Interviewer: One residue stands out at this site: a helical tryptophan with a lysine, serines and glutamates close by in the sequence. The target is the ABM domain-containing protein from an Acidimicrobiaceae bacterium, and the binder is a nanobody. Both chains are numbered sequentially from their first residue.

Target sequence: MTKKIRFWAEYDVKPGCIDQLREVVQQQSRWAEDGEPGSLAMNWYLSPDGSRLYTFATEEDMDATWFHSKRWSENPFAEPFGELVETRRMCMYGPIDDKYKELMSKAGIEIEYFEWLTGFDRQTN

Starting nanobody: EVQLVESGGGLVQPGGSLRLSCVGSGRGISNYIRGWYRQAPGQEPEFLARINASGNAEYADSVKGRFTISRDLAKSTVYLQMDYLKPEDTAVYYCNAENLFTETTAWGQGTQVTVSS

Here is the predicted structure of the unmutated complex.
């Protein structure tokens, strides 16, 4: 059983916003990379026509997940990002504790949760 | 750091209505739980209403049915519609913003509501 927590989200991109979107998403990614050592990966993917945006991220464990969530609750790019997209779906995968789920629900953040079934991560050196 | 500014208070006769506004600014304000409290002189603050990031509202029993919380996400503004006002509703009304992840709370400066015949 892996301790890693994975996050996936799907967004619709508002028309005419691709250049602004690229800039804001690059800023968010850098901000996370510079300040979140437990966030092992954060990658953003854009559909060829620029109308859909996806993110896949990996936290090393639940402590890293809490650190990320606390930090991102005051993300300076959240409002600029929110002007460019509509959130369609957010999912989390792995052994997510009930306290975290309850807090997300109280905050009004809708997430679908999935338990780990099986798999592997190759070690990176 | 979030900042909050209330407006819309004033003098109103019993049975009247007022709408309070709370304009918010600052990092992550859209993810904060926004609420309204009131405080009469010499009393503890009283919770009135709150609204979370998905728009779900919660009310104190003392104001349920008379007060309505709402929001305008584009303006980062939260409203409190107060109907059928009574003299006992006289107080300073405060809005707040709560970040459940950092366990921090920001408050506005307050706006006076006076209900007098």
């Amino acid at each position: 059983m892996t301790k890693k927590i994975r996050f996936w989200a799907e967004y619709d991109v508002k028309p005419g916003c691709i250049d602004q979107l690229r800039e804001v998403v690059q800023q968010q990614s850098r901000w996370a990379e510079d300040g979140e050592p437990g966030s092992l990966a954060m990658n953003w993917y854009l559909s060829p026509d620029g109308s859909r945006l996806y993110t896949f991220a990996t936290e090393e464990d639940m402590d890293a997940t809490w650190f990320h969530s606390k930090r991102w609750s005051e993300n300076p790019f959240a409002e600029p990002f929110g002007e460019l997209v509509e959130t369609r779906r957010m999912c989390m995968y792995g052994p997510i504790d009930d306290k975290y789920k309850e807090l997300m629900s109280k905050a009004g953040i809708e997430i679908e949760y999935f338990e780990w079934l099986t798999g592997f991560d190759r070690q990176t050196n | 750091e979030v900042q909050l500014v209330e407006s819309g208070g004033g003098l109103v006769q019993p049975g009247g209505s007022l709408r309070l506004s709370c304009v918010g600014s600052g990092r992550g304000i859209s993810n904060y739980i926004r609420g309204w409290y009131r405080q009469a002189p010499g009393q503890e603050p009283e919770f009135l209403a709150r609204i979370n990031a998905s728009g779900n509202a919660e009310y104190a029993d003392s104001v349920k049915g008379r007060f309505t919380i709402s929001r305008d996400l584009a303006k980062s503004t939260v409203y409190l519609q107060m109907d059928y006002l009574k003299p006992e509703d006289t107080a300073v009304y405060y809005c707040n913003a709560e970040n459940l992840f950092t366990e921090t709370t920001a408050w506005g400066q307050g706006t006076q509501v006076t209900v007098s015949s």

What does the nanobody meet there?

Designer: The tryptophan is target Trp72. Around it, the site combines helical surface with a loop at Gly108 to Glu110. In the starting model, CDR3 supplies most of the greasy contact through binder Leu100 and Phe101, CDR2 lies along target Ala107 and Gly108, and CDR1 reaches target Glu74 and Glu79. Both the structures and the binding outcomes discussed here are computed; none has been measured.

Interviewer: Take CDR1 first, with Asn31 to Met. What does the asparagine do?

Designer: Asn31 only grazes target Trp72 and Ser73. With methionine there, the modelled interface improves, so Met31 is kept and this mutant becomes the incumbent. The new side chain packs against target Ile109. A likely reason is that a longer, greasy side chain suits that hydrophobic neighbour better than a short polar one.

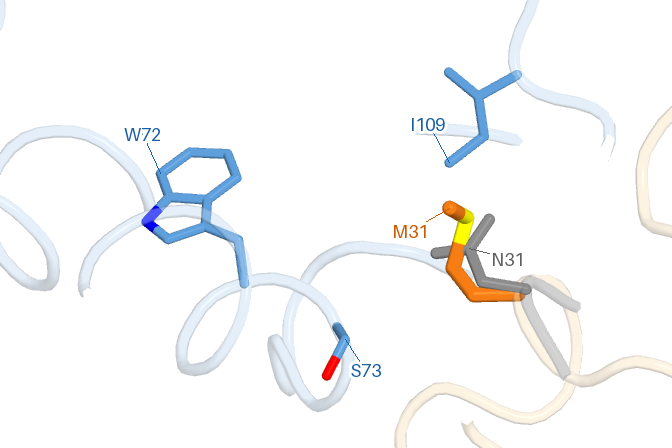
Binder Asn31 to Met, old side chain in gray and new one in orange, with target Trp72, Ser73 and Ile109 in blue. Dashes in these pictures mark polar contacts in a single prediction; the text counts only contacts that most of the models share.

Interviewer: Now a pair: Ser30 to Gln in CDR1 and Asn99 to Leu in CDR3.

Designer: Ser30 hydrogen-bonds to target Glu79 through both its backbone and its side chain, while Asn99 hydrogen-bonds to target Ser73. The double mutant is far less likely to bind, by the model, and the incumbent stands. The predicted placement is too uncertain to read new contacts from. Leucine cannot replace the hydrogen bond of Asn99, which may contribute, but the two substitutions are not separated.

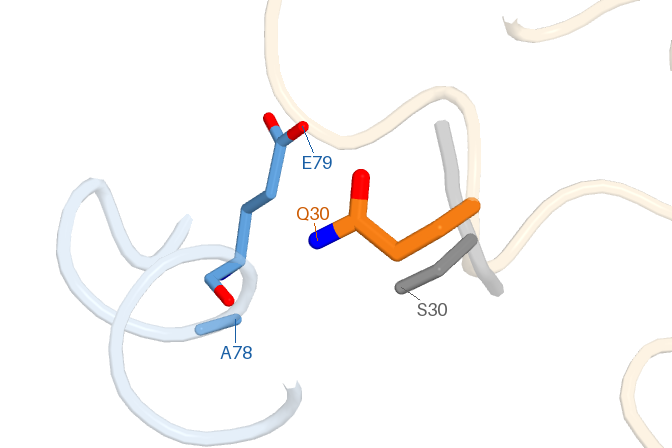
Binder Ser30 to Gln, near target Ala78 and Glu79.

Interviewer: What about Gly26 to Ser together with Thr102 to Gly?

Designer: Gly26, in CDR1, sits at the edge of target Glu79 with little contact. Thr102, in CDR3, packs against target Lys70 and Glu74. The pair brings a large predicted loss, and neither substitution is carried forward. Neither new residue holds a stable contact, and the whole binder shifts. Ile29 and Ser30 give up their backbone hydrogen bonds to target Glu79, while Ile29, Leu100 and Phe101 find new packing on target Ile109, Met104 and Trp66 respectively. Glycine has no side chain to replace threonine's packing, which may help loosen the original placement; the share due to Ser26 is unknown.

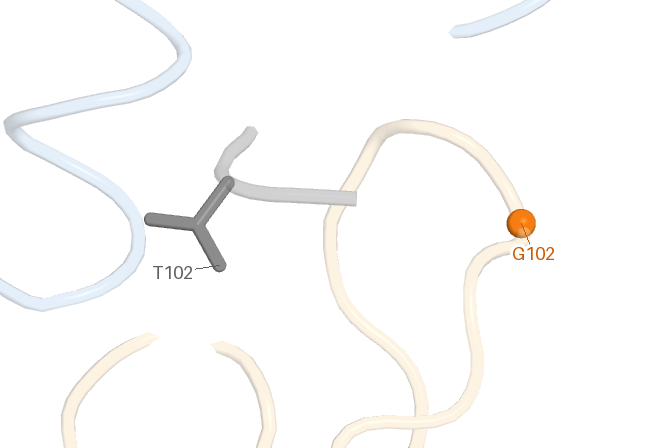
Binder Thr102 to Gly, with the old binder laid onto the new pose and no target residue close enough to be drawn.

Interviewer: In CDR2, consider Asn52 to Thr.

Designer: The side chain of Asn52 hydrogen-bonds to the backbone of target Lys106, and it also packs on target Ala107 and Gly108. With threonine, predicted affinity decreases, so Asn52 stays. Thr52 keeps the packing but not the hydrogen bond. Nearby, Ala53 loses its backbone pairing with target Ala107, and Ser54 no longer packs on target Gly108. The missing hydrogen bond is the probable cost.

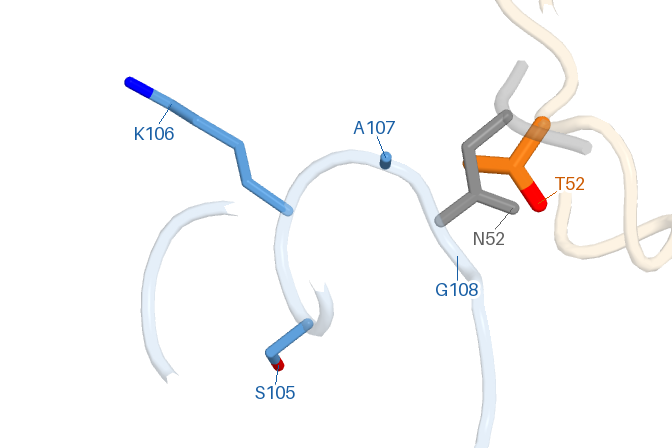
Binder Asn52 to Thr, beside target Ser105, Lys106, Ala107 and Gly108.

Interviewer: And Asn52 to Asp, which is nearly the same size?

Designer: The starting contacts are the same: a hydrogen bond to the Lys106 backbone, plus packing on Ala107 and Gly108. This mutant is also less likely to bind, by the model, and the incumbent is unchanged. Asp52 still packs on both target residues but lacks the hydrogen bond. Similar size therefore seems not to be enough; the amide of asparagine appears to matter.

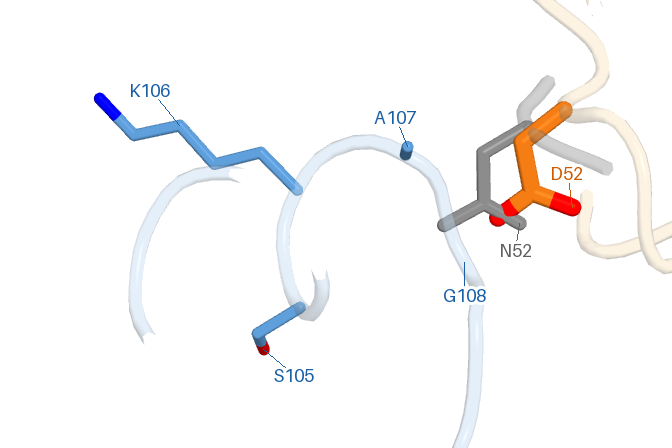
Binder Asn52 to Asp, beside target Ser105, Lys106, Ala107 and Gly108.

Interviewer: Then Asn52 to Tyr, a much larger side chain at the same position?

Designer: Here the modelled interaction gets much weaker, and asparagine is retained once more. Tyr52 packs on target Lys106 as well as Ala107 and Gly108, yet the hydrogen bond is gone. Ile29 loses packing on target Glu79, Ala53 its backbone bond with Ala107, and Ser54 its contact with Gly108. Extra surface does not seem to repay the lost hydrogen bond, and the ring's bulk may add to the damage.

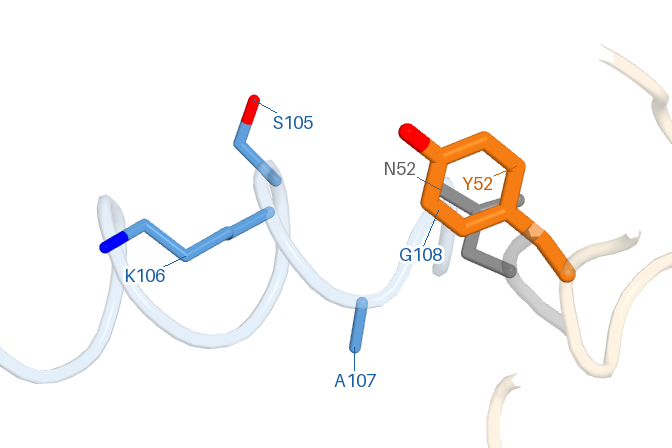
Binder Asn52 to Tyr, beside target Ser105, Lys106, Ala107 and Gly108.

Interviewer: Next, Ile33 to Ser in CDR1 with Ser54 to Asp in CDR2.

Designer: In the incumbent, Ile33 packs on target Lys106 and Ser54 on target Gly108. The double substitution gives a predicted loss and is set aside. Ser33 has no lasting contact. Asp54 packs on Lys106 and pairs with it backbone to backbone, and Ala53 and Phe101 also pick up contacts, but Ile29 and Ser30 lose their backbone hydrogen bonds to Glu79. Serine is small and polar where isoleucine offered a greasy surface, a plausible part of the loss, though the pair leaves the blame unassigned.

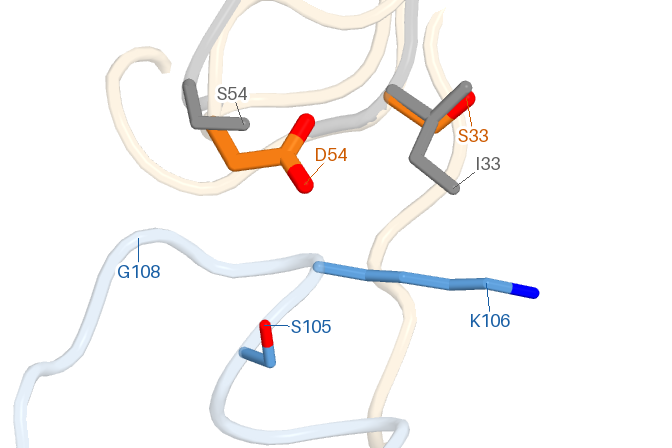
Binder Ser54 to Asp and Ile33 to Ser, with the old binder laid onto the new pose, near target Ser105, Lys106 and Gly108.

Interviewer: How about Met31 to Gly, combined with Ile33 to Val?

Designer: Met31 packs on target Ile109, and Ile33 on target Lys106. By the model, binding is about as likely as before, so the incumbent keeps both original residues. Gly31 makes no stable contact, Val33 only brushes Lys106 and Ala107, and Ile29 loses packing on Glu79. The contacts alone would suggest a loss; they do not explain why the prediction holds level.

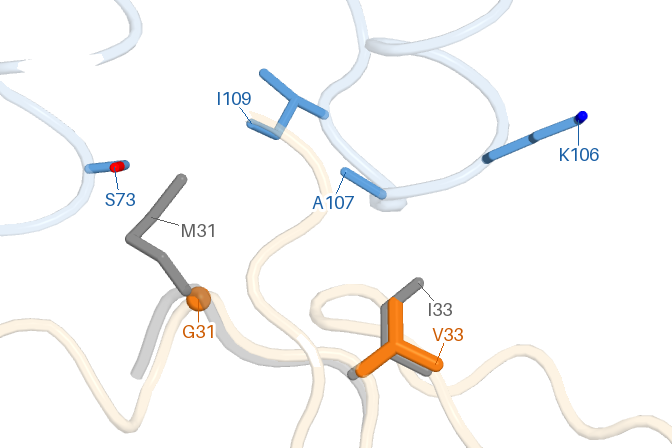
Binder Ile33 to Val and Met31 to Gly, near target Ser73, Lys106, Ala107 and Ile109.

Interviewer: Turn to the greasy tip of CDR3: Leu100 to Ile and Phe101 to Thr.

Designer: Leu100 packs on target Leu103, Lys106 and Ala107. Phe101 covers a wider patch: Ser69, Lys70, Ser73, Leu103, Met104 and Ile109. Predicted affinity falls sharply with this pair, and both original residues remain. The model settles on no reliable placement, so new contacts cannot be described. Threonine is much smaller than phenylalanine and has no aromatic ring, which probably leaves the patch poorly filled, but the pair does not isolate that effect.

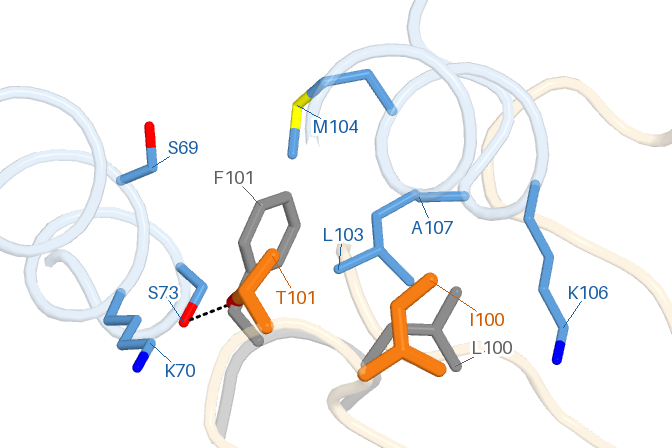
Binder Phe101 to Thr and Leu100 to Ile, among target Ser69, Lys70, Ser73, Leu103, Met104, Lys106 and Ala107.

Interviewer: What if two lysines enter CDR1, Ser30 to Lys and Ile33 to Lys?

Designer: Ser30 hydrogen-bonds to target Glu79, and Ile33 packs against target Lys106. The modelled interface deteriorates badly, and neither lysine is kept. Again the predicted placement is too unsure to assign contacts. Lys33 would put a charge where a greasy side chain sits, close to a target residue of the same charge, which may be unfavorable. The opposite charge of Glu79 evidently does not rescue the pair.

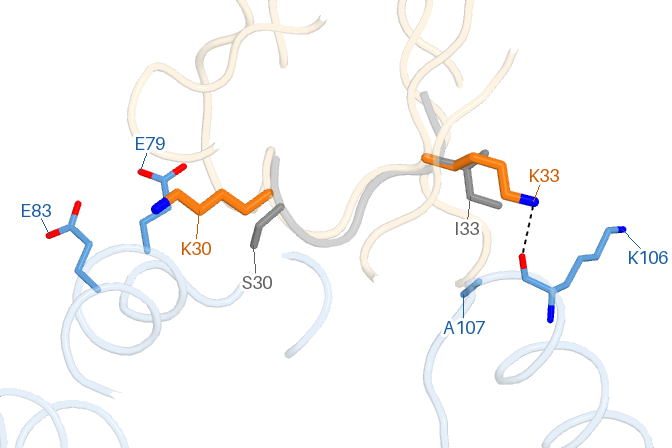
Binder Ser30 to Lys and Ile33 to Lys, near target Glu79, Glu83, Lys106 and Ala107.

Interviewer: Ser30 to Gly, with Leu100 to Ile?

Designer: Ser30 brings its hydrogen bonds to Glu79, and Leu100 its packing on Leu103, Lys106 and Ala107. This mutant is less likely to bind, by the model, so the incumbent holds. Ile100 touches the same three target residues as leucine, whereas Gly30 merely skims Glu79, and Ile29 loses packing there. The visible change is thus at the Glu79 end, where glycine lacks a side chain to hydrogen-bond, but a subtler cost from Ile100 cannot be excluded.

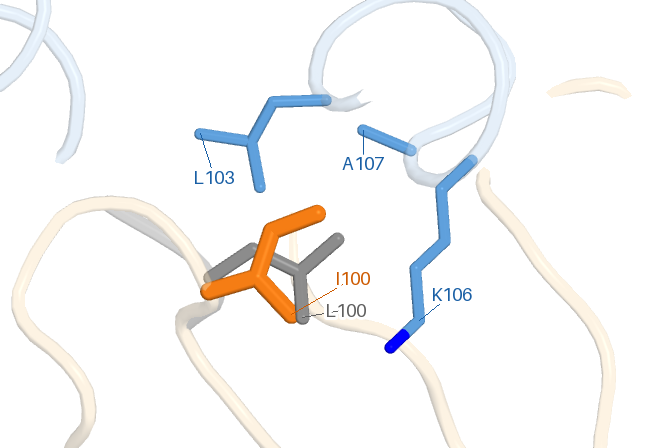
Binder Leu100 to Ile, against target Leu103, Lys106 and Ala107.

Interviewer: Ile33 to Val again, this time with Phe101 to Trp?

Designer: Ile33 rests on Lys106, and Phe101 fills its patch from Ser69 to Ile109. The outcome is a predicted loss; isoleucine and phenylalanine stay. Trp101 keeps all of phenylalanine's contacts and adds Ala107, while Val33 only brushes Lys106 and Ala107. Ile29 loses packing on Glu79, and Ser30 its backbone hydrogen bond there. The larger ring may disturb its surroundings despite touching more, though the effect is not isolated.

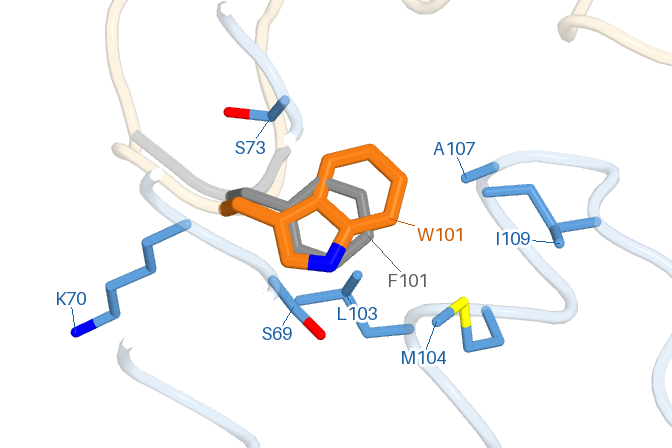
Binder Phe101 to Trp, among target Ser69, Lys70, Ser73, Leu103, Met104, Ala107 and Ile109.

Interviewer: Ile33 to Asp and Asn99 to Gly?

Designer: Ile33 packs on Lys106, and Asn99 hydrogen-bonds to Ser73. The double mutant is much less likely to bind, by the model, and is not carried forward. No trustworthy placement emerges. Aspartate could in principle attract Lys106, yet the pair fails in the prediction, so a charge at this greasy position may itself be costly. Gly99 also has no side chain to hydrogen-bond to Ser73, and the two effects remain tangled.

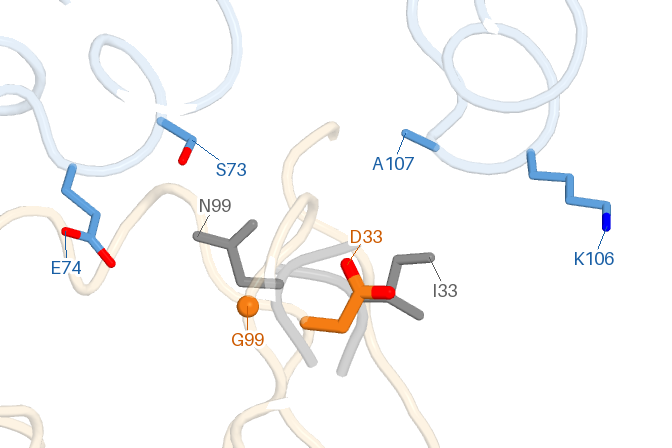
Binder Ile33 to Asp and Asn99 to Gly, near target Ser73, Glu74, Lys106 and Ala107.

Interviewer: Arg27 to Asn in CDR1, with Glu103 to Gly in CDR3?

Designer: Arg27 packs on target Pro76, while Glu103 has no stable contact with the target. The modelled interaction gets stronger, and the incumbent now carries Asn27 and Gly103. Asn27 packs on both Glu74 and Pro76; Gly103, like the glutamate, stays clear of the target. The added packing at Glu74 may help, but the contacts cannot show what Gly103 contributes.

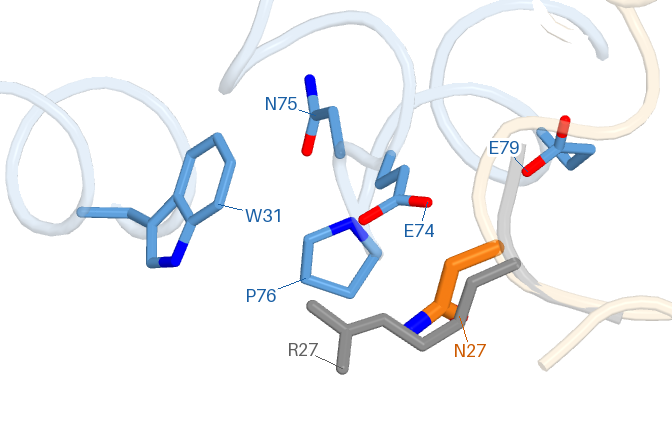
Binder Arg27 to Asn, near target Trp31, Glu74, Asn75, Pro76 and Glu79.

Interviewer: Beside it, Gly28 to His?

Designer: Gly28 gives a backbone hydrogen bond to target Glu79. With histidine there is a large predicted loss, and glycine stays in the incumbent. His28 packs on Ser73, Glu74, Asn75 and Ala78, and its side chain hydrogen-bonds to the backbone of Asn75. Meanwhile Asn27 loses its packing on Glu74 and Pro76, and the backbone bonds of residues 28 and 29 to Glu79 disappear. The bulky ring probably displaces its neighbours, costing more than its own contacts return.

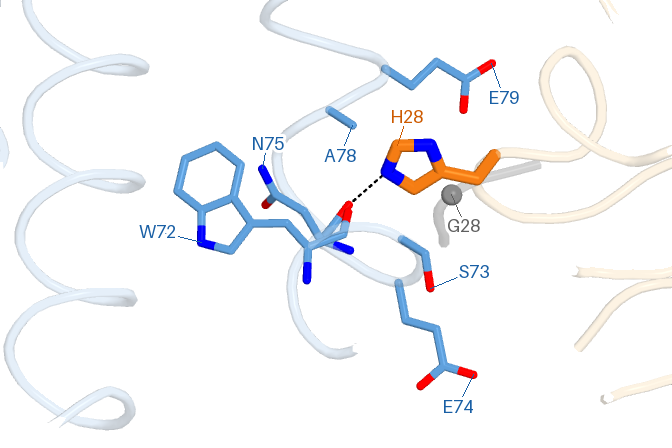
Binder Gly28 to His, near target Trp72, Ser73, Glu74, Asn75, Ala78 and Glu79.

Interviewer: And Gly28 to Asn, paired with Ile29 to Leu?

Designer: Gly28 and Ile29 each hydrogen-bond to Glu79 through the backbone, and Ile29 also packs there. The pair makes the mutant more likely to bind, by the model, so Asn28 and Leu29 enter the incumbent. Asn28's side chain hydrogen-bonds to the backbone of Trp72; its backbone pairs with that of Ser73, and it packs on Ser73 and Ala78. Leu29 has no stable contact. Gly26 now gives Glu79 a backbone hydrogen bond, and Met31 reaches Trp72 and Ser73, while Ser30 lets go of Glu79 and Asn27 of Pro76. A compact polar side chain at 28 seems to suit this stretch, though Leu29's part is unresolved.

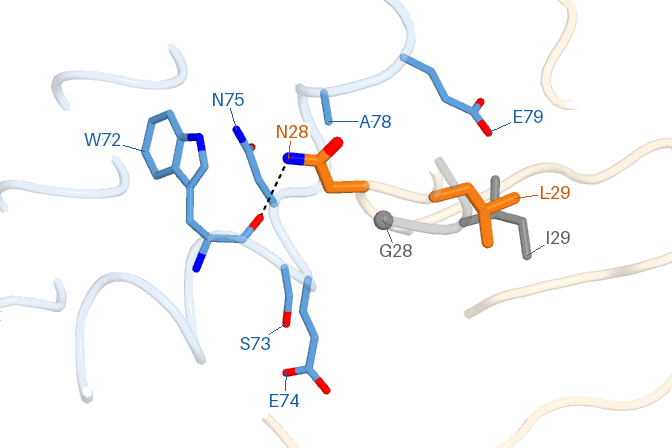
Binder Gly28 to Asn and Ile29 to Leu, near target Trp72, Ser73, Glu74, Asn75, Ala78 and Glu79.

Interviewer: Which design ends up best overall?

Designer: This last mutant does. It combines Asn27, Asn28, Leu29, Met31 and Gly103, and it is far more likely to bind than the starting nanobody, by the model, with a confidently predicted interface.

Final nanobody: EVQLVESGGGLVQPGGSLRLSCVGSGNNLSMYIRGWYRQAPGQEPEFLARINASGNAEYADSVKGRFTISRDLAKSTVYLQMDYLKPEDTAVYYCNAENLFTGTTAWGQGTQVTVSS

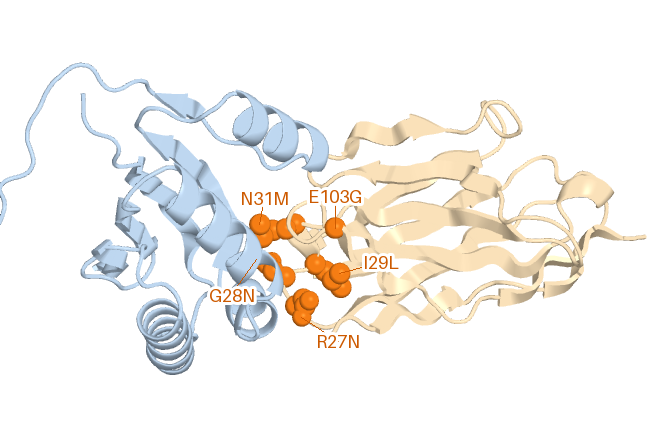
The whole final complex, target in pale blue and binder in pale orange, with side chains that differ from the start as orange spheres.

Interviewer: So what does this target want from a binder?

Designer: The predictions favor a greasy CDR3 tip, with Leu100 against Leu103, Lys106 and Ala107, and Phe101 across the patch from Ser69 to Ile109. The paired substitutions there all lose, but none isolates either residue. Beside them, Asn99 supplies a hydrogen bond to Ser73; leucine and glycine both accompany large predicted losses, again in pairs.

The clearest lesson is at CDR2 position 52. Asparagine is favored for its hydrogen bond to the Lys106 backbone: threonine, aspartate and tyrosine each lose it, and each is predicted to be worse on its own.

In CDR1, position 28 favors compact asparagine over bulky histidine, with the caveat that Leu29 arrives alongside it. Met31 helps when introduced alone, but the level result with Gly31 and Val33 makes it a preference, not a requirement. Position 33 appears to want a greasy side chain: valine is tolerated in one pair, while lysine, aspartate and serine all appear in losing ones.

Glu79 accepts backbone hydrogen bonds from different CDR1 residues, so no single one looks indispensable. What the predictions advise against is bulk at 28 or 52, charge at 33, and counting new contacts as a gain without checking which established ones they displace.